# Reading a nanobody interface on a CARD domain-containing protein

The target is a CARD domain-containing protein from Holothuria leucospilota: MAMTPEQRRVLDLALPMLRQDLDVYRCLPVLIAENLLSDDDIDVLVAEPVRSLRVIKFIRILQQRGSRAYDVFLNILRQLEGASHLADHITELHESLILEANPLPPPRTVNITVSGYDAHNDGDVMLTIFIIVL

The starting binder is a nanobody: QVQLVESGGGLVRPGGSLRLSCAASGSLSNIVYIGWYRQAPGKQRELVARIFSSGRTQYADSVKGRFTISRDNAKNAVYLQMNSLKPEDTAVYYCNALKNDGIYTKYWGQGTQVTVSS

Co-folded model of the target and the binder:
């Protein structure tokens, strides 16, 4: 099953953080064992000495290896020490794209309870709980 | 440093069996996989079978059900049992390993000839 346009776009949007924090080499053994990388893919990635370029090449390869490659990659990020924030970022970007494509109906006049904290935005809070009143 | 030495190749008739051995010298700690590739004349080298450090195996579709890869950690060796051999299995068979010691290194043996002919 090909990777969806949404999954590919999420990975594009995540590239700045992935270029900064992703260790491609730690991802490779699981992806190879899951038969998600060809021998040529492996050669291209292990031959690239510049870490940031290796990340770009890796994401471009991953985008061509199907929806299962996306899911396995997220699982790897959740399991790797120090990489769970990358999985969180990707998940948040995906949720934002879903909301963009399917906007919520306009809220009626109701009381809103604000809760939560978004550390990624330097403490700014943009949390909304909508109660749909029929 | 890892050195890989293949043995067990030869001439066999169609339907016959061979067992290839790959002896490794040096450490196989931190391997990702070890296995077998083959190259027939005029063709590109192709994966035959490999075994991962977890024990998981992968096979080419053309050999599934006929070939079995196994590993003996005590002997530092990998084996390919080849049954129901066909003329299209004729190739040079290479042992190969991928190792991650912070950088990735591929190791190749020199190859052993397998010929399946009447």
């Amino acid at each position: 099953m090909a990777m969806t346009p949404e999954q590919r776009r999420v990975l594009d949007l995540a590239l700045p953080m992935l270029r900064q924090d992703l260790d491609v080499y730690r991802c490779l053994p699981v992806l190879i064992a899951e038969n998600l990388l060809s021998d040529d893919d492996i050669d291209v990635l292990v031959a690239e000495p510049v870490r940031s370029l290796r990340v770009i090449k890796f994401i471009r390869i991953l985008q061509q290896r199907g929806s299962r490659a996306y899911d396995v990659f997220l699982n790897i990020l959740r399991q790797l020490e120090g990489a769970s924030h990358l999985a969180d970022h990707i998940t948040e970007l995906h949720e934002s794209l879903i909301l963009e494509a399917n906007p919520l109906p306009p809220p009626r006049t109701v009381n809103i309870t604000v809760s939560g904290y978004d550390a990624h935005n330097d403490g700014d809070v943009m949390l909304t709980i909508f109660i749909i009143v029929l | 440093q890892v050195q890989l030495v293949e043995s067990g190749g030869g001439l066999v008739r169609p339907g016959g069996s061979l067992r290839l051995s790959c002896a490794a010298s040096g450490s196989l700690s931190n391997i990702v996989y070890i296995g077998w590739y083959r190259q027939a004349p005029g063709k590109q080298r192709e994966l035959v079978a490999r075994i991962f450090s977890s024990g998981r195996t992968q096979y080419a579709d053309s050999v599934k059900g006929r070939f079995t890869i196994s590993r003996d950690n005590a002997k530092n060796a990998v084996y390919l049992q080849m049954n129901s051999l066909k003329p299209e299995d004729t190739a040079v068979y290479y042992c190969n390993a991928l190792k991650n010691d912070g950088i990735y290194t591929k190791y190749w043996g020199q190859g052993t000839q397998v010929t399946v002919s009447s």

Residues are numbered sequentially along each chain, not by an antibody scheme. All structures and binding effects here are computed predictions, not measurements.

The site is mostly helical. Target Tyr25, Leu28, Pro29, Ile32, Ala33, Ile42 and Val46 offer nonpolar surface, while target Glu34, Asp39 and Asp43 carry negative charge. Each trial makes several swaps in the binder and is compared with the parent sequence, the best design so far.

## Trial 1: tyrosine 33 to valine, leucine 98 to tryptophan

Binder Tyr33, in CDR1, rests against target Ile32, and Leu98, in CDR3, grazes target Ile32 and Ile42. The pair is predicted to be strongly unfavorable for binding. Trp98 packs against both isoleucines, but Val33 loses contact, perhaps being too short. Binder Tyr104 also loses its hydrogen bond to the backbone of target Tyr25.

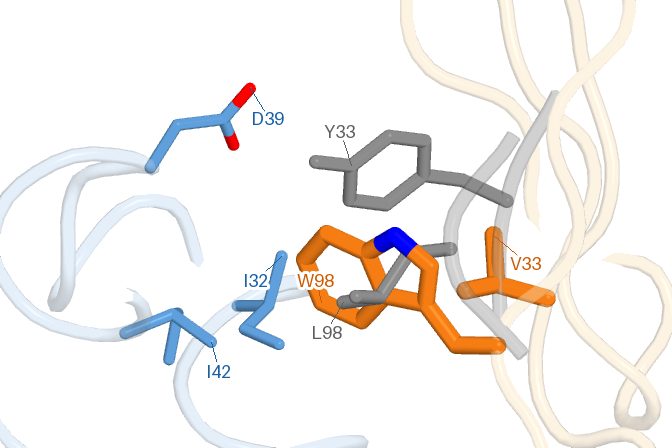
Binder Trp98 and Val33 near target Ile32, Asp39 and Ile42, with old side chains gray, new ones orange and target residues blue. These views use one predicted model apiece and draw its polar contacts as dashes; the discussion ignores those that don't recur across predictions.

## Trial 2: arginine 56 to lysine, asparagine 100 to phenylalanine

Arg56, in CDR2, packs on target Ala33, hydrogen-bonds to its backbone and forms a salt bridge with target Glu34. Asn100, in CDR3, brushes target Tyr25. The bottom line is improved predicted binding. Lys56 keeps the polar contacts, and Phe100 lies against target Tyr25 and Arg26. The ring may bury more surface, though neither swap is tested alone. Both enter the parent sequence.

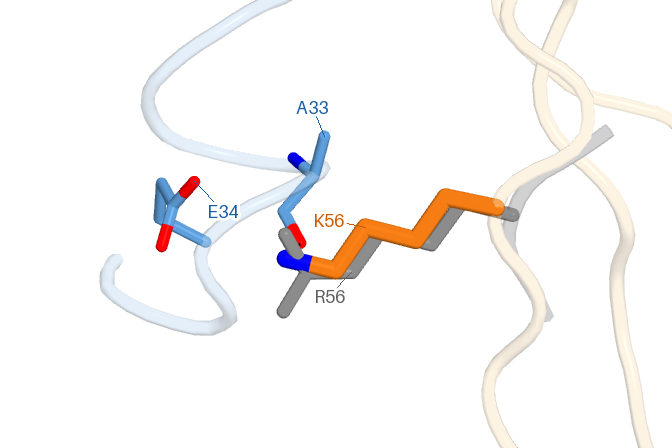
Arginine 56 to lysine, beside target Ala33 and Glu34.

## Trial 3: tyrosine 33 to arginine, tyrosine 104 to glycine

Tyr33 touches target Ile32. Tyr104, in CDR3, covers target Tyr25, Leu28 and Val46 and hydrogen-bonds to the Tyr25 backbone. If these swaps are made, the binder is expected to bind far worse. No reliable complex emerges, probably because both rings leave nonpolar surface uncovered. The parent sequence stays.

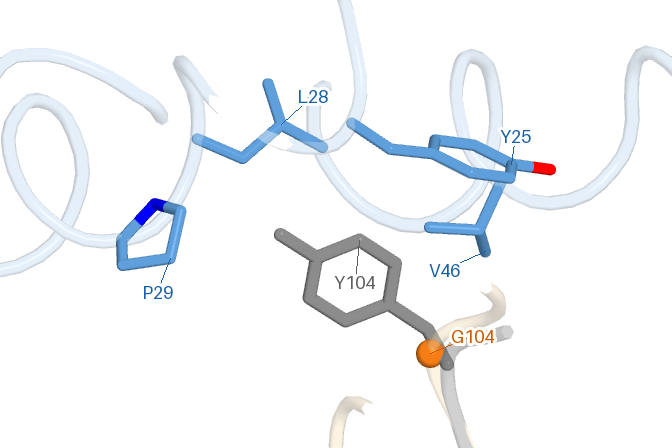
Tyrosine 104 to glycine, laid onto the parent's pose near target Tyr25, Leu28, Pro29 and Val46.

## Trial 4: valine 32 to isoleucine, lysine 56 to serine, leucine 98 to arginine, glycine 102 to threonine

Val32 sits on target Pro29, and Lys56 holds target Ala33 and Glu34. Leu98 and Gly102 only skim target Ile32 and Tyr25, respectively. With these swaps in place, the model suggests much weaker binding. Arg98 pairs with target Asp39 and Asp43, but Ser56 loses contact. The new salt bridges may not repay that loss and the cost of stripping water from charges.

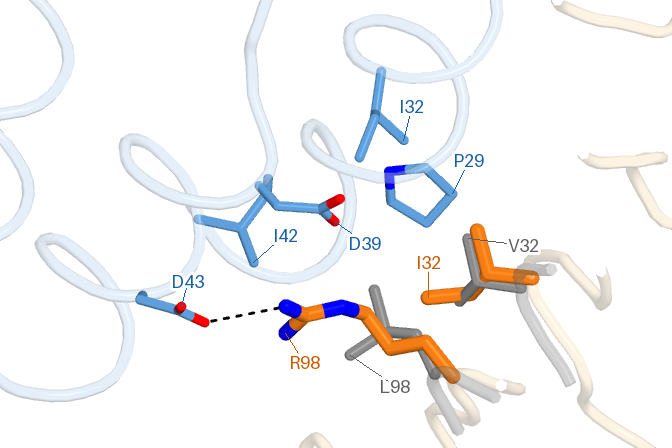
Binder Arg98 and Ile32 with target Pro29, Ile32, Asp39, Ile42 and Asp43.

## Trial 5: valine 32 to glutamate, tyrosine 33 to glycine, phenylalanine 52 to tyrosine, glutamine 58 to aspartate

Val32 and Tyr33 cover target Pro29 and Ile32. In CDR2, Phe52 packs on target Ile32 and Ala33, and Gln58 hydrogen-bonds to their backbone. The set is computed to be highly unfavorable for binding, and the binder's placement becomes uncertain. Losing a ring while bringing acids toward an acidic site could explain this.

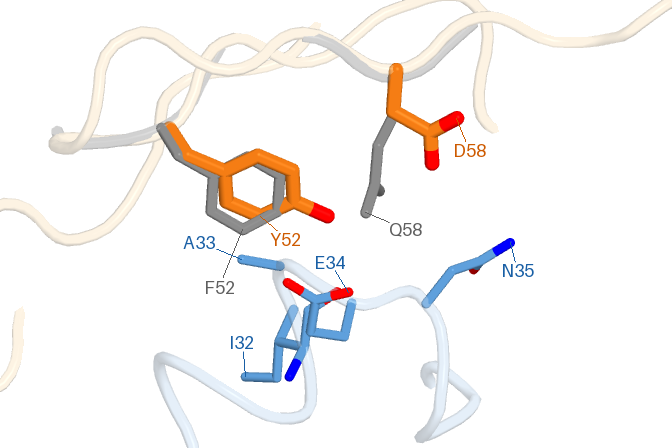
Binder Tyr52 and Asp58, laid onto the parent's pose beside target Ile32 through Asn35.

## Trial 6: tyrosine 33 to phenylalanine, arginine 50 to lysine, phenylalanine 52 to isoleucine, glycine 102 to glutamine

Tyr33 and Phe52 share target Ile32, Arg50 in CDR2 pairs with target Asp39, and Gly102 skims target Tyr25. The net prediction is poorer binding. Phe33 and Lys50 preserve the old contacts, but Ile52 reaches only target Ala33. A branched side chain may cover this patch less well than a ring.

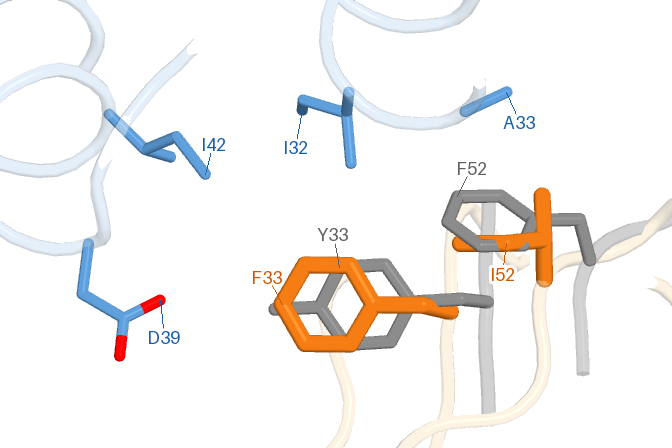
Binder Ile52 and Phe33 with target Ile32, Ala33, Asp39 and Ile42.

## Trial 7: valine 32 to methionine, tyrosine 33 to phenylalanine, phenylalanine 52 to isoleucine, tyrosine 104 to methionine

These residues cover the nonpolar stretch from target Tyr25 to Ala33, plus Val46. If all are swapped, the binder should bind far worse, according to the model. Met32 and Ile52 pack broadly, but Met104 gives up target Leu28 and the backbone hydrogen bond. Binder Lys56 and Gln58 also lose polar contacts, which the extra packing apparently cannot replace.

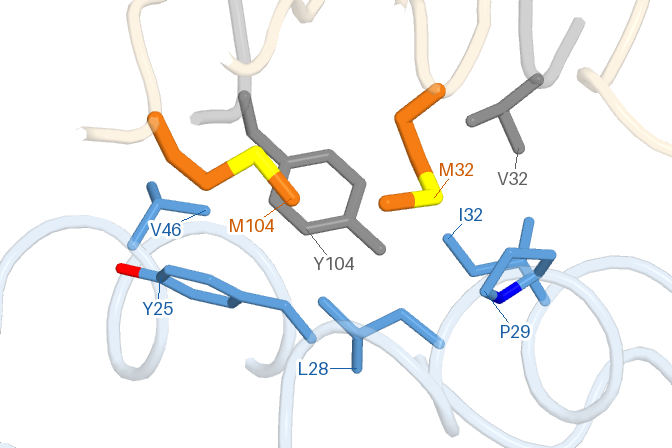
Binder Met104 and Met32 with target Tyr25, Leu28, Pro29, Ile32 and Val46.

## Trial 8: tyrosine 33 to glycine, tyrosine 104 to histidine

The tyrosines lie on target Ile32 and the patch around target Tyr25, respectively. With both replaced, predicted binding is much weaker, and no dependable pose appears. Glycine has no side chain to pack, and histidine may be too small and polar for that patch.

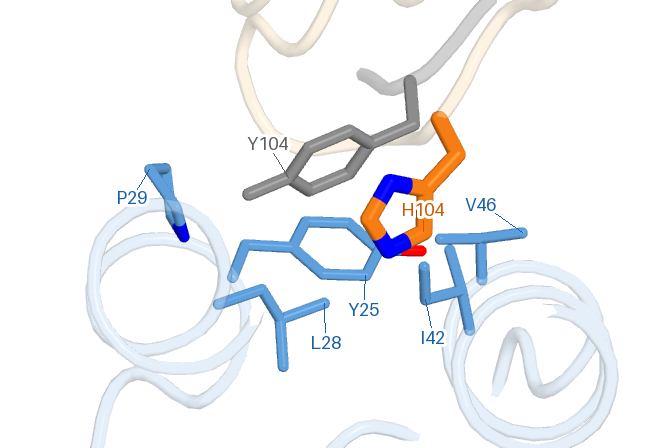
Tyrosine 104 to histidine, laid onto the parent's pose near target Tyr25, Leu28 and Val46.

## Trial 9: leucine 98 to phenylalanine, tyrosine 104 to phenylalanine

Leu98 grazes target Ile32, while Tyr104 both packs on and hydrogen-bonds to target Tyr25. The pair is predicted to be unfavorable for binding. Phe98 adds packing on target Ile32 and Ile42, and Phe104 keeps the old packing but loses the hydrogen bond. The tyrosine hydroxyl probably matters, although crowding at 98 could contribute.

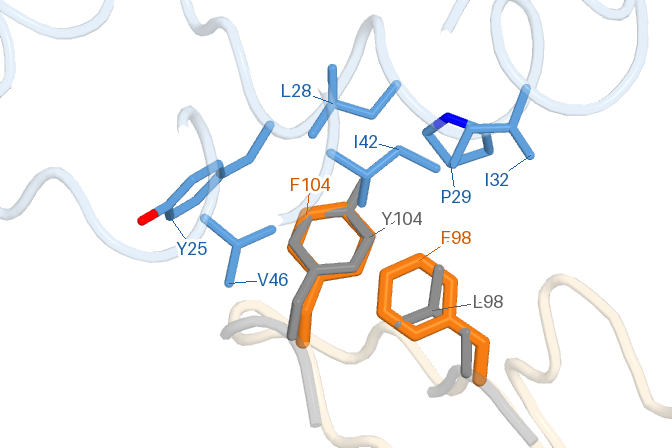
Binder Phe104 and Phe98 with target Tyr25, Leu28, Ile32, Ile42 and Val46.

## Trial 10: phenylalanine 52 to tyrosine, glutamine 58 to glutamate

Phe52 covers target Ile32 and Ala33, and Gln58 bonds to their backbone. The bottom line is far poorer computed binding. Tyr52 keeps the packing and adds a hydrogen bond to the target Ile32 backbone, but Glu58 merely brushes target Asn35. Charged glutamate cannot donate hydrogen bonds to backbone carbonyls, and target Glu34 may repel it.

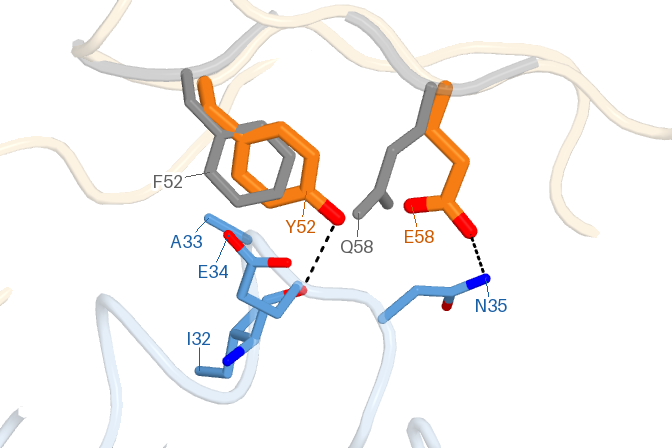
Binder Tyr52 and Glu58 with target Ile32 through Asn35.

## Trial 11: tyrosine 33 to phenylalanine, arginine 50 to lysine, tyrosine 104 to phenylalanine, lysine 106 to serine

The tyrosines cover nonpolar surface, while Arg50 and CDR3's Lys106 pair with target Asp39 and Asp43, respectively. If these swaps are made, the binder is expected to bind far worse. The model finds no convincing arrangement, possibly because the hydroxyl at 104 and the charge at 106 disappear together.

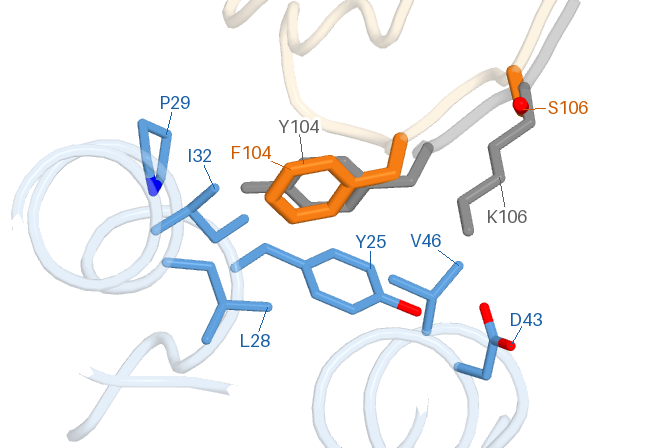
Binder Phe104 and Ser106 with target Tyr25, Leu28, Asp43 and Val46.

## Trial 12: phenylalanine 52 to leucine, phenylalanine 100 to methionine, tyrosine 104 to phenylalanine, lysine 106 to leucine

Phe52 covers target Ile32 and Ala33, Phe100 and Tyr104 meet target Tyr25, and Lys106 pairs with target Asp43. With these swaps in place, modelled binding falls sharply and the pose is unreliable. All the replacements are hydrophobic, suggesting that nonpolar bulk cannot substitute for shape and polar pairing.

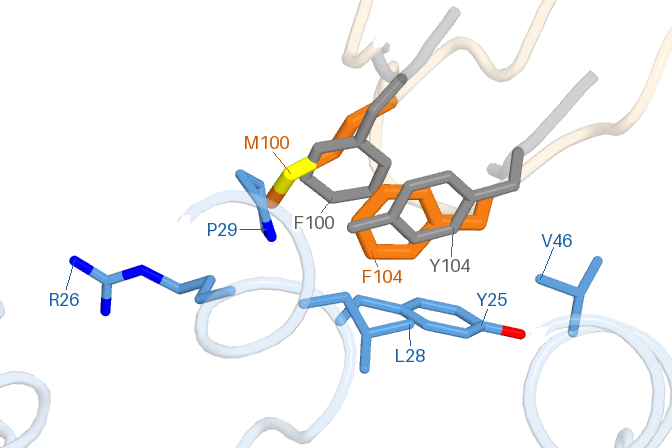
Binder Phe104 and Met100 with target Tyr25, Arg26, Leu28 and Val46.

## Trial 13: lysine 56 to arginine, leucine 98 to arginine, glycine 102 to serine, tyrosine 104 to arginine

Lys56 pairs with target Glu34, Leu98 and Gly102 make glancing contacts, and Tyr104 covers target Tyr25, Leu28 and Val46. The set is predicted to be very unfavorable for binding, with no trustworthy complex. Even on an acidic target, Arg104 probably puts charge where a ring fits better.

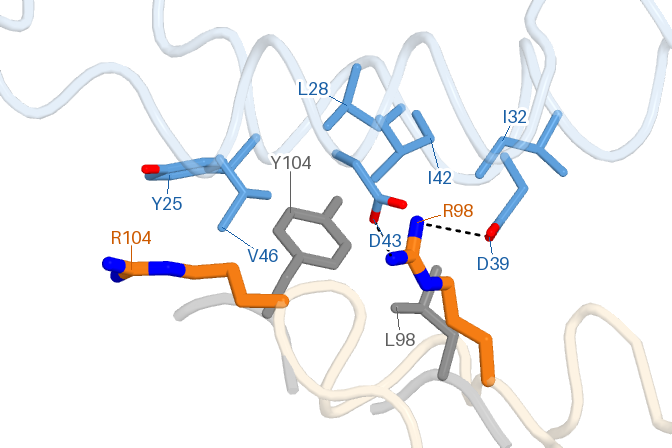
Binder Arg104 and Arg98 with target Tyr25, Leu28, Asp39, Asp43 and Val46.

## Trial 14: tyrosine 33 to leucine, phenylalanine 100 to tyrosine

Tyr33 rests on target Ile32, and Phe100 on target Tyr25 and Arg26. The net prediction is much poorer binding. Without a settled pose, contacts cannot explain this, though losing the ring at 33 is a plausible cause.

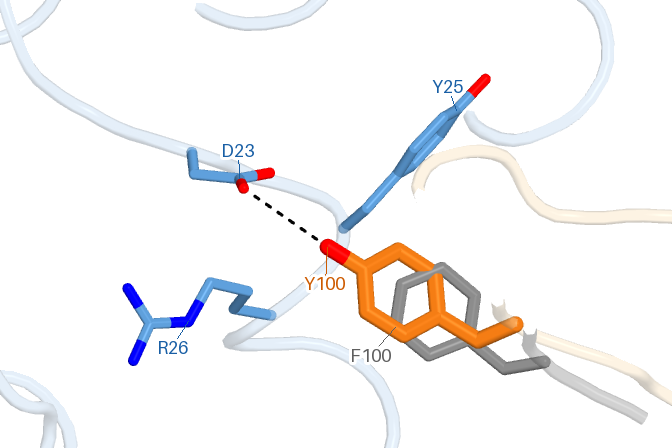
Phenylalanine 100 to tyrosine, near target Asp23, Tyr25 and Arg26.

## Trial 15: tyrosine 33 to aspartate, arginine 50 to glutamine, lysine 56 to arginine, leucine 98 to histidine

Tyr33 and, lightly, Leu98 touch target Ile32, while Arg50 and Lys56 pair with target Asp39 and Glu34. If these swaps are made, the model expects far worse binding and cannot place the binder reliably. Adding an acid while removing the positive partner of target Asp39 probably spoils the charge match.

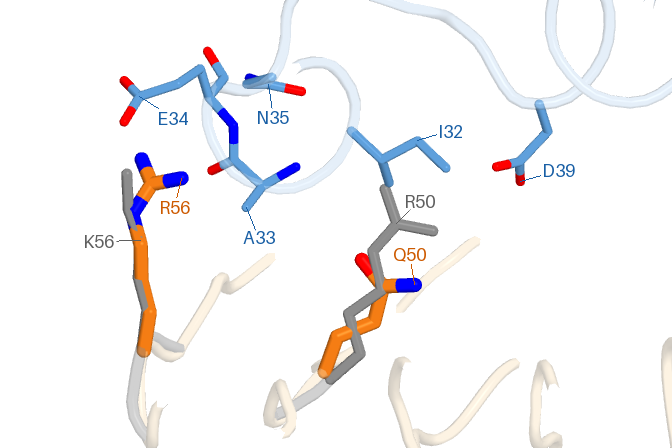
Binder Arg56 and Gln50, laid onto the parent's pose near target Ala33, Glu34 and Asp39.

## Trial 16: tyrosine 33 to leucine, phenylalanine 52 to tyrosine, leucine 98 to arginine, lysine 106 to arginine

Tyr33, Phe52 and Leu98 surround target Ile32, and Lys106 pairs with target Asp43. With these swaps in place, predicted binding is much weaker. The binder shifts, with Arg98 and Arg106 both engaging target Asp39 and Asp43. Val32 leaves target Pro29, and Lys56 leaves target Ala33 and Glu34, so the new salt bridges seem to cost the original fit.

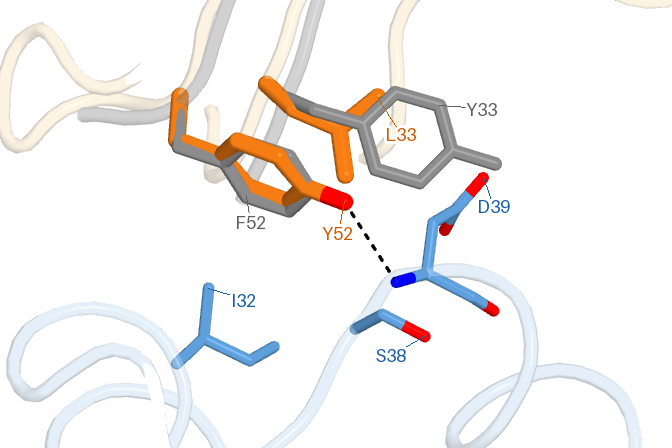
Binder Tyr52 and Leu33 near target Ile32, Ser38 and Asp39, with the old binder laid onto the new pose.

## Trial 17: tyrosine 33 to phenylalanine, serine 53 to aspartate, glutamine 58 to asparagine, lysine 106 to arginine

Tyr33 and Gln58 contact target Ile32, Lys106 pairs with target Asp43, and CDR2's Ser53 has no lasting contact. The set is predicted to be favorable for binding. Phe33 keeps its packing, and Asp53 stays clear of the target. Asn58 bonds to the target Ala33 backbone, as Lys56 lets go of it, and touches target Asn35. Arg106 spans target Asp39 and Asp43, which may help while the surrounding fit holds, though no swap is isolated. All are carried forward.

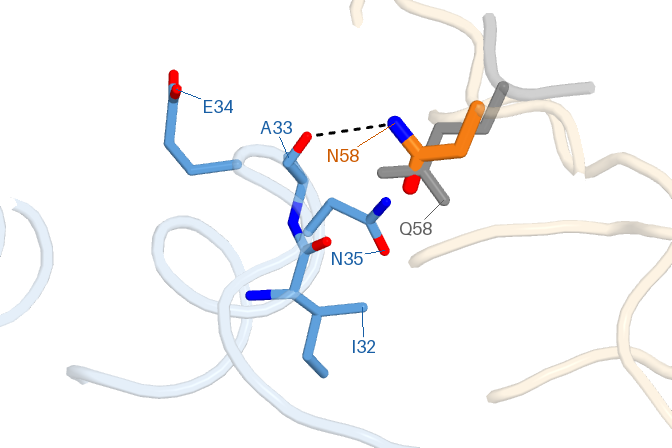
Glutamine 58 to asparagine, beside target Ile32 through Asn35.

## What this target wants from a binder

The best design combines trials 2 and 17, and is predicted to bind far better than the start, with a confidently modelled interface: QVQLVESGGGLVRPGGSLRLSCAASGSLSNIVFIGWYRQAPGKQRELVARIFDSGKTNYADSVKGRFTISRDNAKNAVYLQMNSLKPEDTAVYYCNALKFDGIYTRYWGQGTQVTVSS

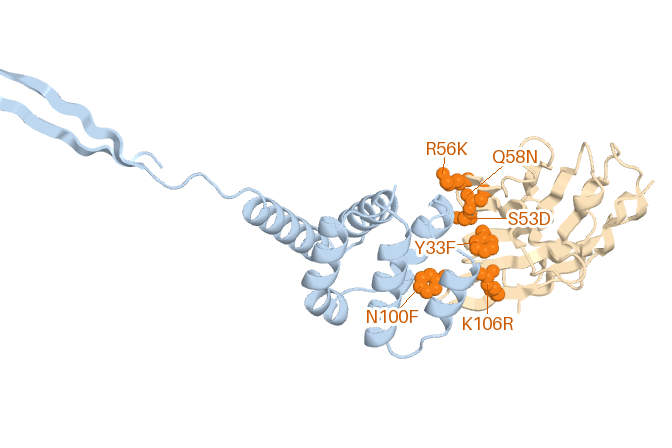
The final complex, with the target pale blue, the binder pale orange and changed side chains as orange spheres.

Because the swaps come in groups, each preference is an inference. The predictions favor aromatic rings at binder positions 33 and 52 over target Ile32, with Val32 on target Pro29 and Phe100 on target Tyr25. They favor tyrosine at 104, which combines broad packing with a hydrogen bond to the target backbone.

On the polar side, they favor positive side chains facing the target's acids: Arg50 at Asp39, Lys56 at Glu34, and Arg106 across Asp39 and Asp43. Binder position 58 suits a neutral amide, and framework Tyr37, never varied, hydrogen-bonds to target Asp39.

The predictions argue against losing the ring at binder position 33, replacing Tyr104, placing an acid at 58 or removing the positive charges. Every design replacing Leu98 also fares worse, even when it gains contacts.